Engineer: The target is a DKNYY domain-containing protein from Bacteroidales.

Target sequence: FTLLGRGYAKDNFRVFYKGQKIDGATASSFTLLGRGYAKDNFRVFYKGMKIENAASSSFVVLDNGYAKDTFNTYYKGRKI

Starting antibody Fv, with residues marked HC (heavy) or LC (light) and numbered sequentially along each chain: VH: EVQLLESGGGLVQPGGSLRLTCATSGFTFSDAYMSWVRQAPGKGLEWVSSYDVDDDKAYYADSVKGRFTISRDNSKSTLSLHMNSLRAEDSALYFCAKIDETSERLGSFSSWGQGTLVTVSS VL: DIQMTQSPSTLSASVGDRVTITCRASQSVYYYLAWYQQKPGKAPKLLIYTVSKLESGVPSRFSGSGSGTEFTLTISSLQPDDFATYYCQHGLDFPATFGQGTKVEIK

A model of the two together, with the target as the first chain:
Amino acid sequence: FTLLGRGYAKDNFRVFYKGQKIDGATASSFTLLGRGYAKDNFRVFYKGMKIENAASSSFVVLDNGYAKDTFNTYYKGRKI
Amino acid sequence: EVQLLESGGGLVQPGGSLRLTCATSGFTFSDAYMSWVRQAPGKGLEWVSSYDVDDDKAYYADSVKGRFTISRDNSKSTLSLHMNSLRAEDSALYFCAKIDETSERLGSFSSWGQGTLVTVSS
Amino acid sequence: DIQMTQSPSTLSASVGDRVTITCRASQSVYYYLAWYQQKPGKAPKLLIYTVSKLESGVPSRFSGSGSGTEFTLTISSLQPDDFATYYCQHGLDFPATFGQGTKVEIK
Repeated sequence: FTLLGRGYAKDNFRVFYKGQKIDGATASSFTLLGRGYAKDNFRVFYKGMKIENAASSSFVVLDNGYAKDTFNTYYKGRKI
Repeated sequence: EVQLLESGGGLVQPGGSLRLTCATSGFTFSDAYMSWVRQAPGKGLEWVSSYDVDDDKAYYADSVKGRFTISRDNSKSTLSLHMNSLRAEDSALYFCAKIDETSERLGSFSSWGQGTLVTVSS
Repeated sequence: DIQMTQSPSTLSASVGDRVTITCRASQSVYYYLAWYQQKPGKAPKLLIYTVSKLESGVPSRFSGSGSGTEFTLTISSLQPDDFATYYCQHGLDFPATFGQGTKVEIK
């Protein structure tokens, strides 16, 4: 069991946000992105909730709490 | 350009109080993670307090918890540190700093002020 | 809390020397590791972020490496401007602790 910081933790198989398991997260590739965002190789999460249709490979958190991938811009986990 | 300017330092007696202020510009203050970091004379850097805007929660080093309060005025883009029950070991240069929470620089102190000196002496 | 330990605490070196400073974390901080340079009377300056990335304007003689719990700052050929104190810092969570510092001084 490893604390990742910013409310995230994992073991070898599972990822948690503030004690709640994140269904579908891949522990081996899970990493923090900042501002409550995290990702694995396939999915992006905000405060433990999957962001539908976000492109993990291009997802980055920007200054002032905005985030983007190749196709969309996000604020506080929501596509805008 | 990010600018941080601390003020409010000075000489104060043990048990006294002081309010530090950091004037900021060049970024959207209301969405920024802001911190106070101090350095006693001849010593290393010590994190004092940070404000997490995503959780609206203040965090404090154990050495200051209960005595210091970090606060923000978004309308003036200013960060404050209210210091009570001051002790000799609180004597230090106090820096205002911005934490970079972008994916590229996550968790680094990207911008610093020049510091304001607090001396606690009888 | 994550403790950051630097070694050495003080290092005497001459211009042209290769300088290496190490930083150890009490638990993994992954890649959330930064280095700062501080000169007397000045604020710390971000030097390296995310273990190995140079901040804009930082000379290429500075480099960083490591992962997990052990990290290294290297100055390949020390210059007069590099006599300063260097700090590592983790950005994984709060408290965002610093190493105790390494003073690089002229031999």

Analyst: Every structure and binding outcome here is a prediction, and nothing has been measured.

Engineer: The first round pairs HC Thr102→Ser with LC Phe94→Asp. The threonine rests against target Leu62 and Asp63, and the phenylalanine grazes target Arg6. What happens?

Analyst: The pair is predicted to impair binding, so the starting design remains the current lead. The variant has no reliable placement on the target, leaving no contacts to explain why.

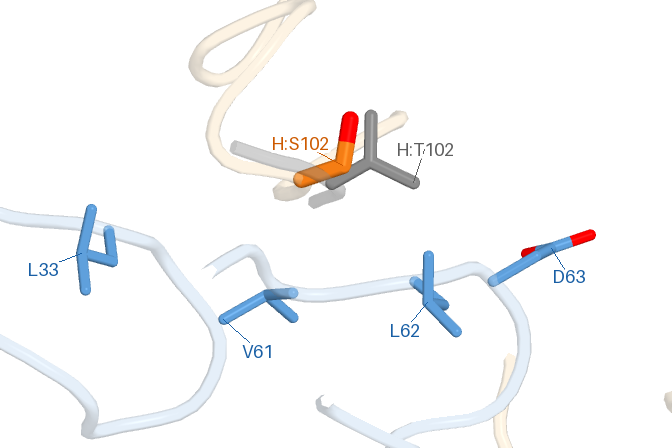
HC Thr102→Ser, overlaid on the earlier pose near target Leu62 and Asp63, with the old side chain gray, the new orange and target residues blue. The close-ups each come from a single predicted structure, whose polar contacts are dashed; a bond that most other predictions lack is treated as absent in the text.

Engineer: Next come LC Tyr31→Lys and LC Leu92→Pro. The tyrosine has no lasting contact, while the leucine lies against target Leu4 and Gly5.

Analyst: Predicted affinity increases, and this becomes the current lead. LC Lys31 only brushes target Thr31, but LC Pro92 keeps the Gly5 contact and adds backbone hydrogen bonds to Arg6. Proline may hold the loop in a suitable shape, although HC Lys98 loses its salt bridge to target Asp63.

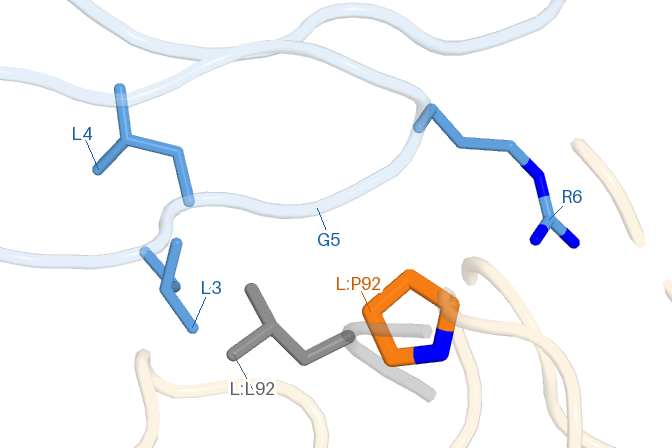
LC Leu92→Pro beside target Leu4, Gly5 and Arg6.

Engineer: What about HC Ile99→Glu with LC Gln27→Tyr? The old residues skim target Arg6 and Leu3, respectively.

Analyst: Computed binding holds level, so neither is kept. HC Glu99 forms a salt bridge with Arg6, while LC Tyr27 finds no stable partner. LC Phe94 loses its packing against Arg6, perhaps offsetting the gain.

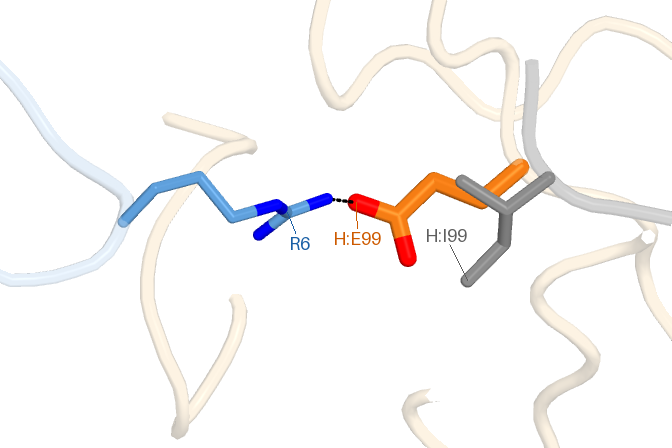
HC Ile99→Glu beside target Arg6.

Engineer: HC Glu101 bridges to target Arg6 and leans on Arg35, and LC Phe94 lies against Arg6. How do HC Glu101→Asp and LC Phe94→Trp fare?

Analyst: The modelled interface deteriorates, and the lead stands. HC Asp101 keeps both contacts, but LC Trp94 hardly reaches Arg6, and LC Pro92 loses a backbone bond to it. A shorter acid and a larger ring may fit less well around this arginine.

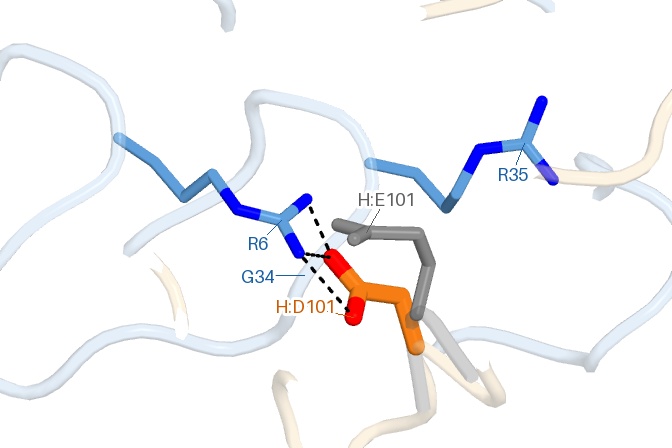
HC Glu101→Asp with target Arg6, Gly34 and Arg35.

Engineer: Now HC Asp55→Glu and LC Tyr30→Phe. The aspartate makes salt bridges with target Lys18 and Lys47, and the tyrosine sits against Leu4.

Analyst: Predicted affinity is essentially unchanged, and the pair is dropped. HC Glu55 retains only the Lys18 bridge, while LC Phe30 touches both Leu4 and Thr31 on the target. Those shifts may balance.

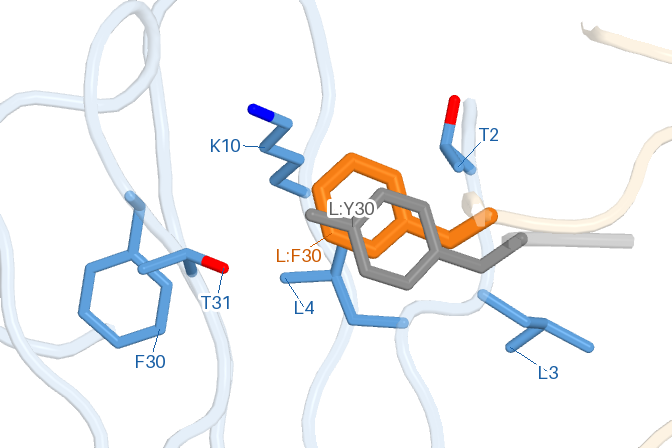
LC Tyr30→Phe near target Leu4 and Thr31.

Engineer: And HC Asp55→Gln with HC Gly107→Tyr? The aspartate has those lysine bridges, and the glycine is just within reach of target Arg6.

Analyst: Again computed binding stays about the same, as does the lead. Neutral HC Gln55 loses the bridges, while HC Tyr107 settles against target Arg6 and Leu32. The added packing plausibly compensates for the lost charge pairing.

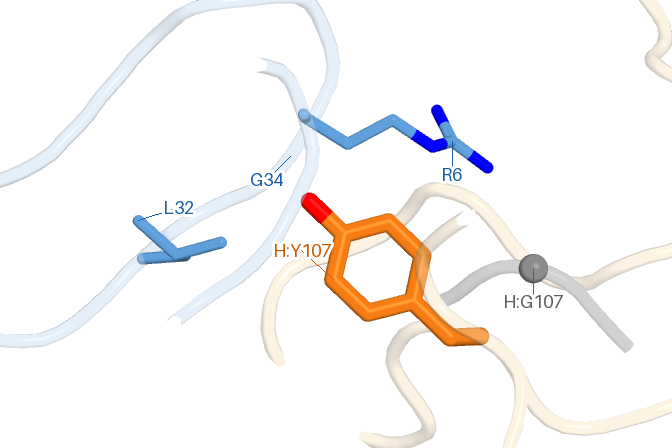
HC Gly107→Tyr with target Arg6, Leu32 and Gly34.

Engineer: Take HC Ile99→Phe and LC Pro92→Leu. The isoleucine grazes target Arg6, while the proline touches Gly5 and hydrogen-bonds to Arg6 through its backbone.

Analyst: No clear change in affinity is predicted, so the lead keeps its proline. HC Phe99 remains marginal. LC Leu92 loses the Arg6 bonds, but HC Lys98 regains its bridge to target Asp63. That trade cautions against crediting proline alone for the earlier gain.

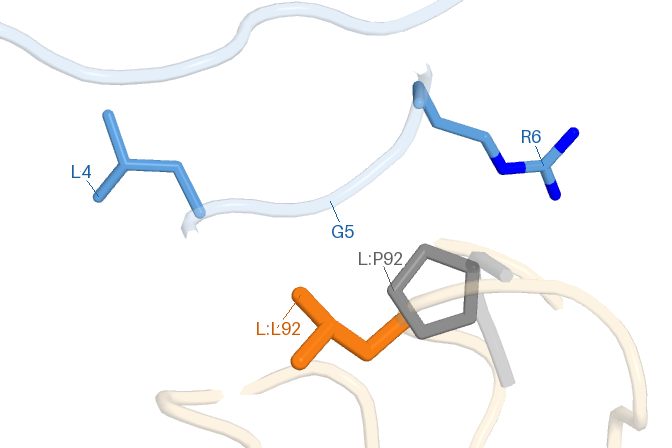
LC Pro92→Leu beside target Leu4, Gly5 and Arg6.

Engineer: Next are HC Val53→Phe and LC Tyr32→Phe. The valine brushes target Arg35, and the tyrosine rests on Leu32.

Analyst: These are expected to reduce affinity and are discarded. HC Phe53 makes no persistent contact, LC Phe32 still meets Leu32, and LC Asp93 loses its hydrogen bond to the target's Arg6 backbone. Added bulk or the missing hydroxyl could be responsible, but the contacts don't settle it.

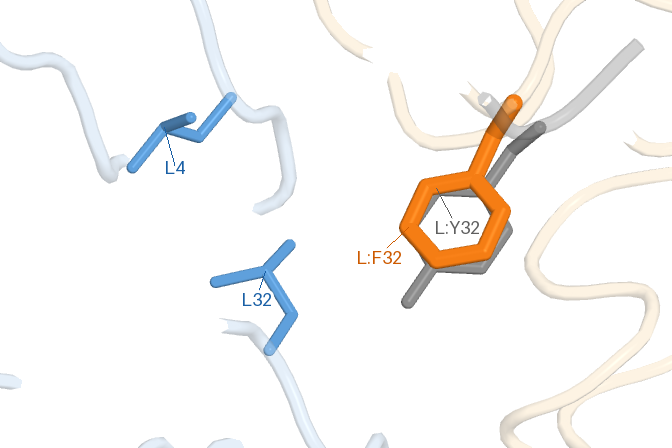
LC Tyr32→Phe with target Leu4 and Leu32.

Engineer: What of HC Glu101→Ile with LC Gly91→Tyr? The glutamate pairs with target Arg6 and touches Arg35, while the glycine skims Arg6.

Analyst: Computed binding goes down sharply, so both are dropped. HC Ile101 keeps the Arg35 contact but cannot form a salt bridge, and LC Tyr91 finds no partner. LC Pro92 and LC Phe94 also lose contacts with Arg6. HC Asp52 picks up a bridge to it, apparently too little compensation.

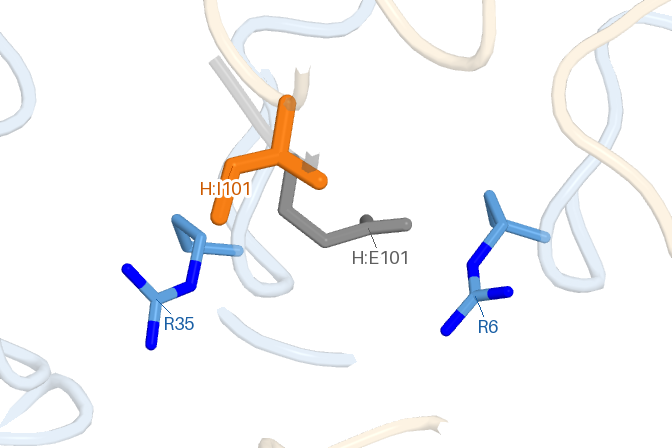
HC Glu101→Ile with target Arg6 and Arg35.

Engineer: Then HC Tyr33→Glu and LC Gln27→Ile. The tyrosine lightly contacts target Arg6 and Arg35, and the glutamine grazes Leu3.

Analyst: Predicted affinity decreases steeply, leaving the lead in place. LC Ile27 has no lasting contact. HC Glu33 bridges to Arg6, but HC Glu101 loses its own bridge, suggesting that the acids compete for the arginine.

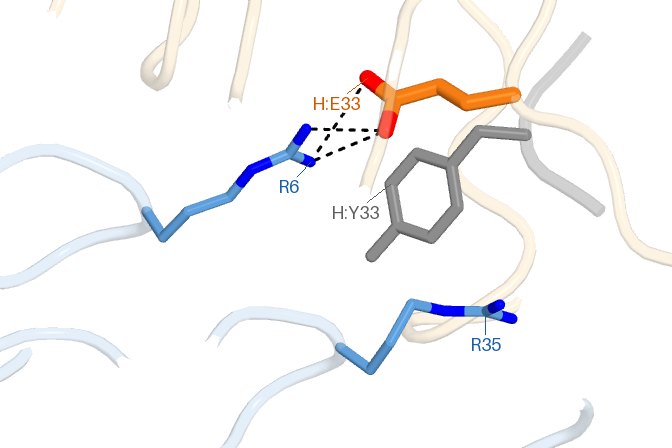
HC Tyr33→Glu with target Arg6 and Arg35.

Engineer: How about HC Asp54→Glu with HC Thr102→Ser? The aspartate forms a salt bridge with target Arg35 and a backbone hydrogen bond to Lys47. The threonine now only brushes target Leu33 and Asp63.

Analyst: The modelled interface improves greatly, making this the current lead. HC Glu54 gives up the bridge, but still touches Arg35, keeps the Lys47 bond, and adds packing and a hydrogen bond with target Tyr46. HC Ser102 nestles against Leu62 and Asp63, and the HC Lys98 bridge returns. Longer reach and a less bulky loop may both contribute.

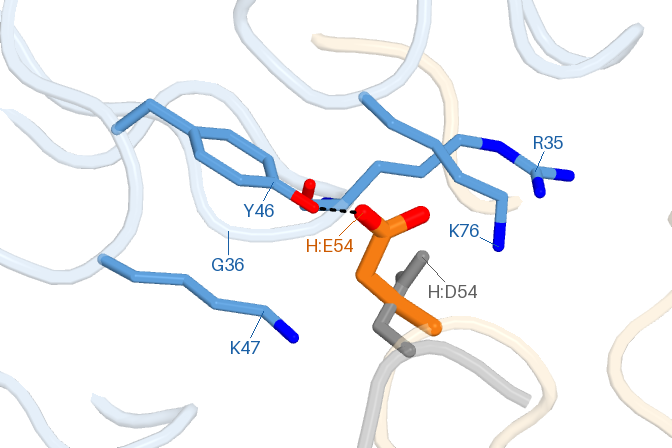
HC Asp54→Glu near target Arg35, Tyr46, Lys47 and Lys76.

Engineer: Now LC Glu55→Gln and LC Asp93→Val. The glutamate has no regular target contact, and the aspartate skims target Gly5 and Arg6.

Analyst: Together they are predicted to impair binding, and neither is retained. LC Gln55 stays unengaged, while LC Val93 meets target Leu3. Losses elsewhere may outweigh that: HC Tyr33 slips off Arg35, and HC Lys98 parts from Asp63.

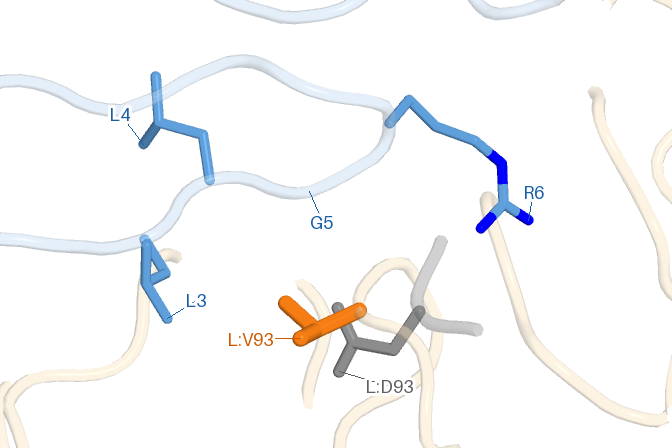
LC Asp93→Val near target Leu3, Gly5 and Arg6.

Engineer: Suppose LC Asp93→Val comes with LC Val29→Ile. The aspartate again skims target Gly5 and Arg6, and the original valine has no stable contact.

Analyst: Computed binding goes down, and the lead holds. Both new residues only graze the target around Leu3. The same HC Tyr33 and HC Lys98 contacts disappear, hinting at a shift in how the antibody sits.

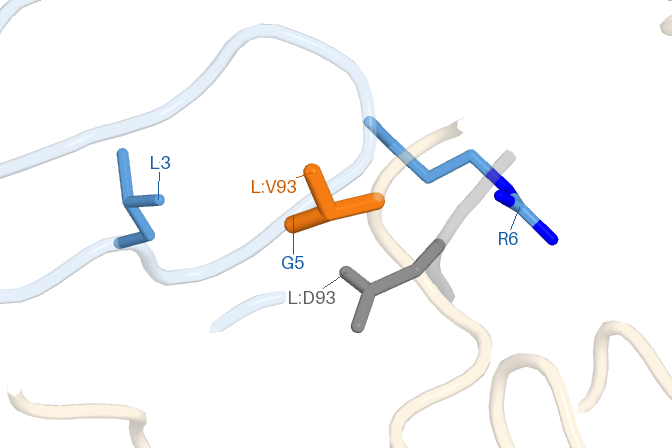
LC Asp93→Val with target Leu3, Gly5 and Arg6.

Engineer: Next, HC Tyr33→Trp and LC Tyr30→Leu. The HC tyrosine rests on target Arg35, while the LC tyrosine touches Leu4 and hydrogen-bonds to Thr31.

Analyst: This is expected to reduce affinity severely and is set aside. HC Trp33 lies against Arg6 instead, LC Leu30 scarcely reaches Leu4, and HC Glu54 loses its packing with target Tyr46. The larger ring may unsettle its neighbours, though its effect isn't isolated.

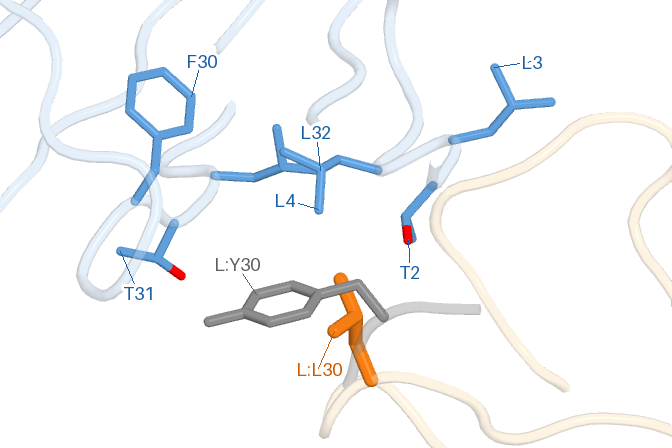
LC Tyr30→Leu near target Leu4, Thr31 and Leu32.

Engineer: And HC Tyr33→Asp with HC Asp55→Lys? They replace the ring against target Arg35 and the acid bridging Lys18 and Lys47.

Analyst: Predicted affinity decreases drastically, so the lead is unchanged. No dependable bound arrangement emerges. Losing the ring while pointing a positive charge toward the target's lysines is a plausible cause.

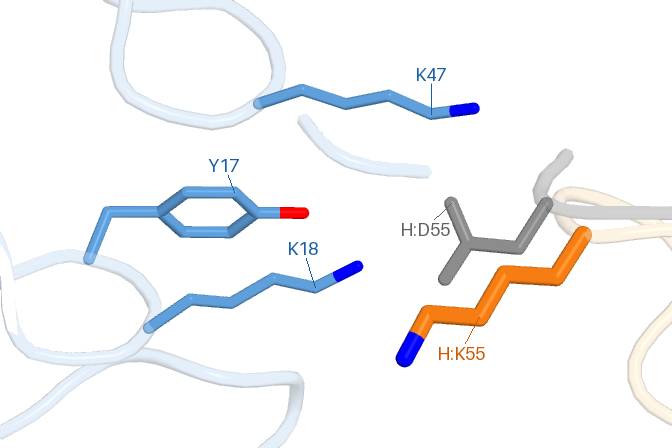
HC Asp55→Lys near target Tyr17, Lys18 and Lys47.

Engineer: What about LC Tyr30→Leu with LC Asp93→Val? The tyrosine contacts target Leu4 and Thr31, and the aspartate brushes Gly5 and Arg6.

Analyst: This combination is predicted to improve binding and becomes the current lead. LC Leu30 fits against target Leu4 and Leu32, and LC Val93 against Leu3. New hydrogen bonds link HC Ser103 to Leu33, LC Gln27 to Leu3 and LC Gly91 to Arg6. Both substitutions fared poorly with other partners, so they may complement each other on this leucine-rich surface.

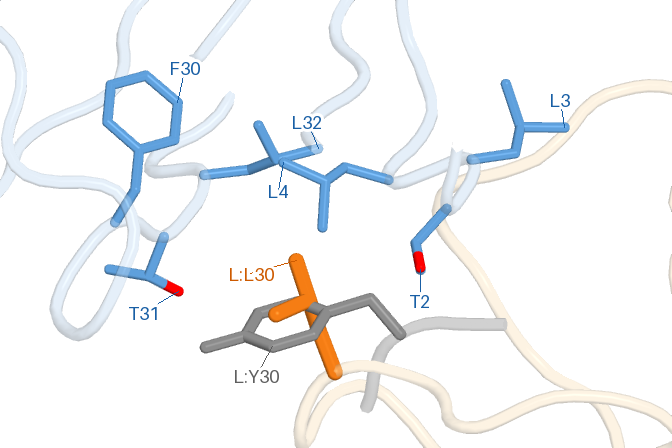
LC Tyr30→Leu with target Leu3, Leu4 and Leu32.

Engineer: Which design comes out best overall?

Analyst: That last one, predicted to bind far better than the start. It carries HC Glu54 and Ser102, plus LC Leu30, Lys31, Pro92 and Val93.

Its sequence is: VH: EVQLLESGGGLVQPGGSLRLTCATSGFTFSDAYMSWVRQAPGKGLEWVSSYDVEDDKAYYADSVKGRFTISRDNSKSTLSLHMNSLRAEDSALYFCAKIDESSERLGSFSSWGQGTLVTVSS VL: DIQMTQSPSTLSASVGDRVTITCRASQSVLKYLAWYQQKPGKAPKLLIYTVSKLESGVPSRFSGSGSGTEFTLTISSLQPDDFATYYCQHGPVFPATFGQGTKVEIK

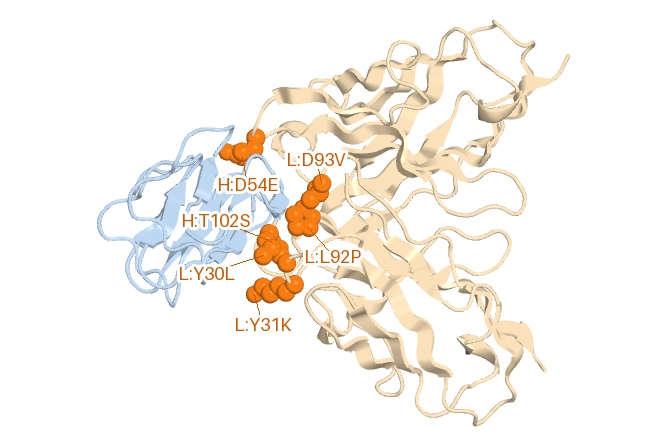
The whole final complex, with the target pale blue, the binder pale orange and side chains that differ from the start as orange spheres.

Engineer: So what does this target want from a binder?

Analyst: The predictions favor well-placed acids facing its basic residues: HC Glu101 at Arg6, HC Asp55 at Lys18, and HC Glu54, which reaches Tyr46 and, in the final design, Lys76. HC Lys98 answers the target's Asp63.

On the target's strands, they favor small HC Ser102 beside Leu62 and HC Ser103 hydrogen-bonding to the Leu33 and Val61 backbone. Hydrophobic LC Leu30 and LC Val93, together, cover Leu3, Leu4 and Leu32, with HC Leu106 and LC Tyr32 also against Leu32. LC Gly91 and LC Pro92 offer backbone bonds to Arg6, while the rings of LC Phe94 and HC Tyr33 rest on Arg6 and Arg35, respectively.

They disfavor replacing HC Tyr33, HC Glu101 or LC Phe94, adding an acid that competes for Arg6, and facing the target's lysines with positive charge. Since every substitution came paired, these preferences are inferences that can depend on the partner.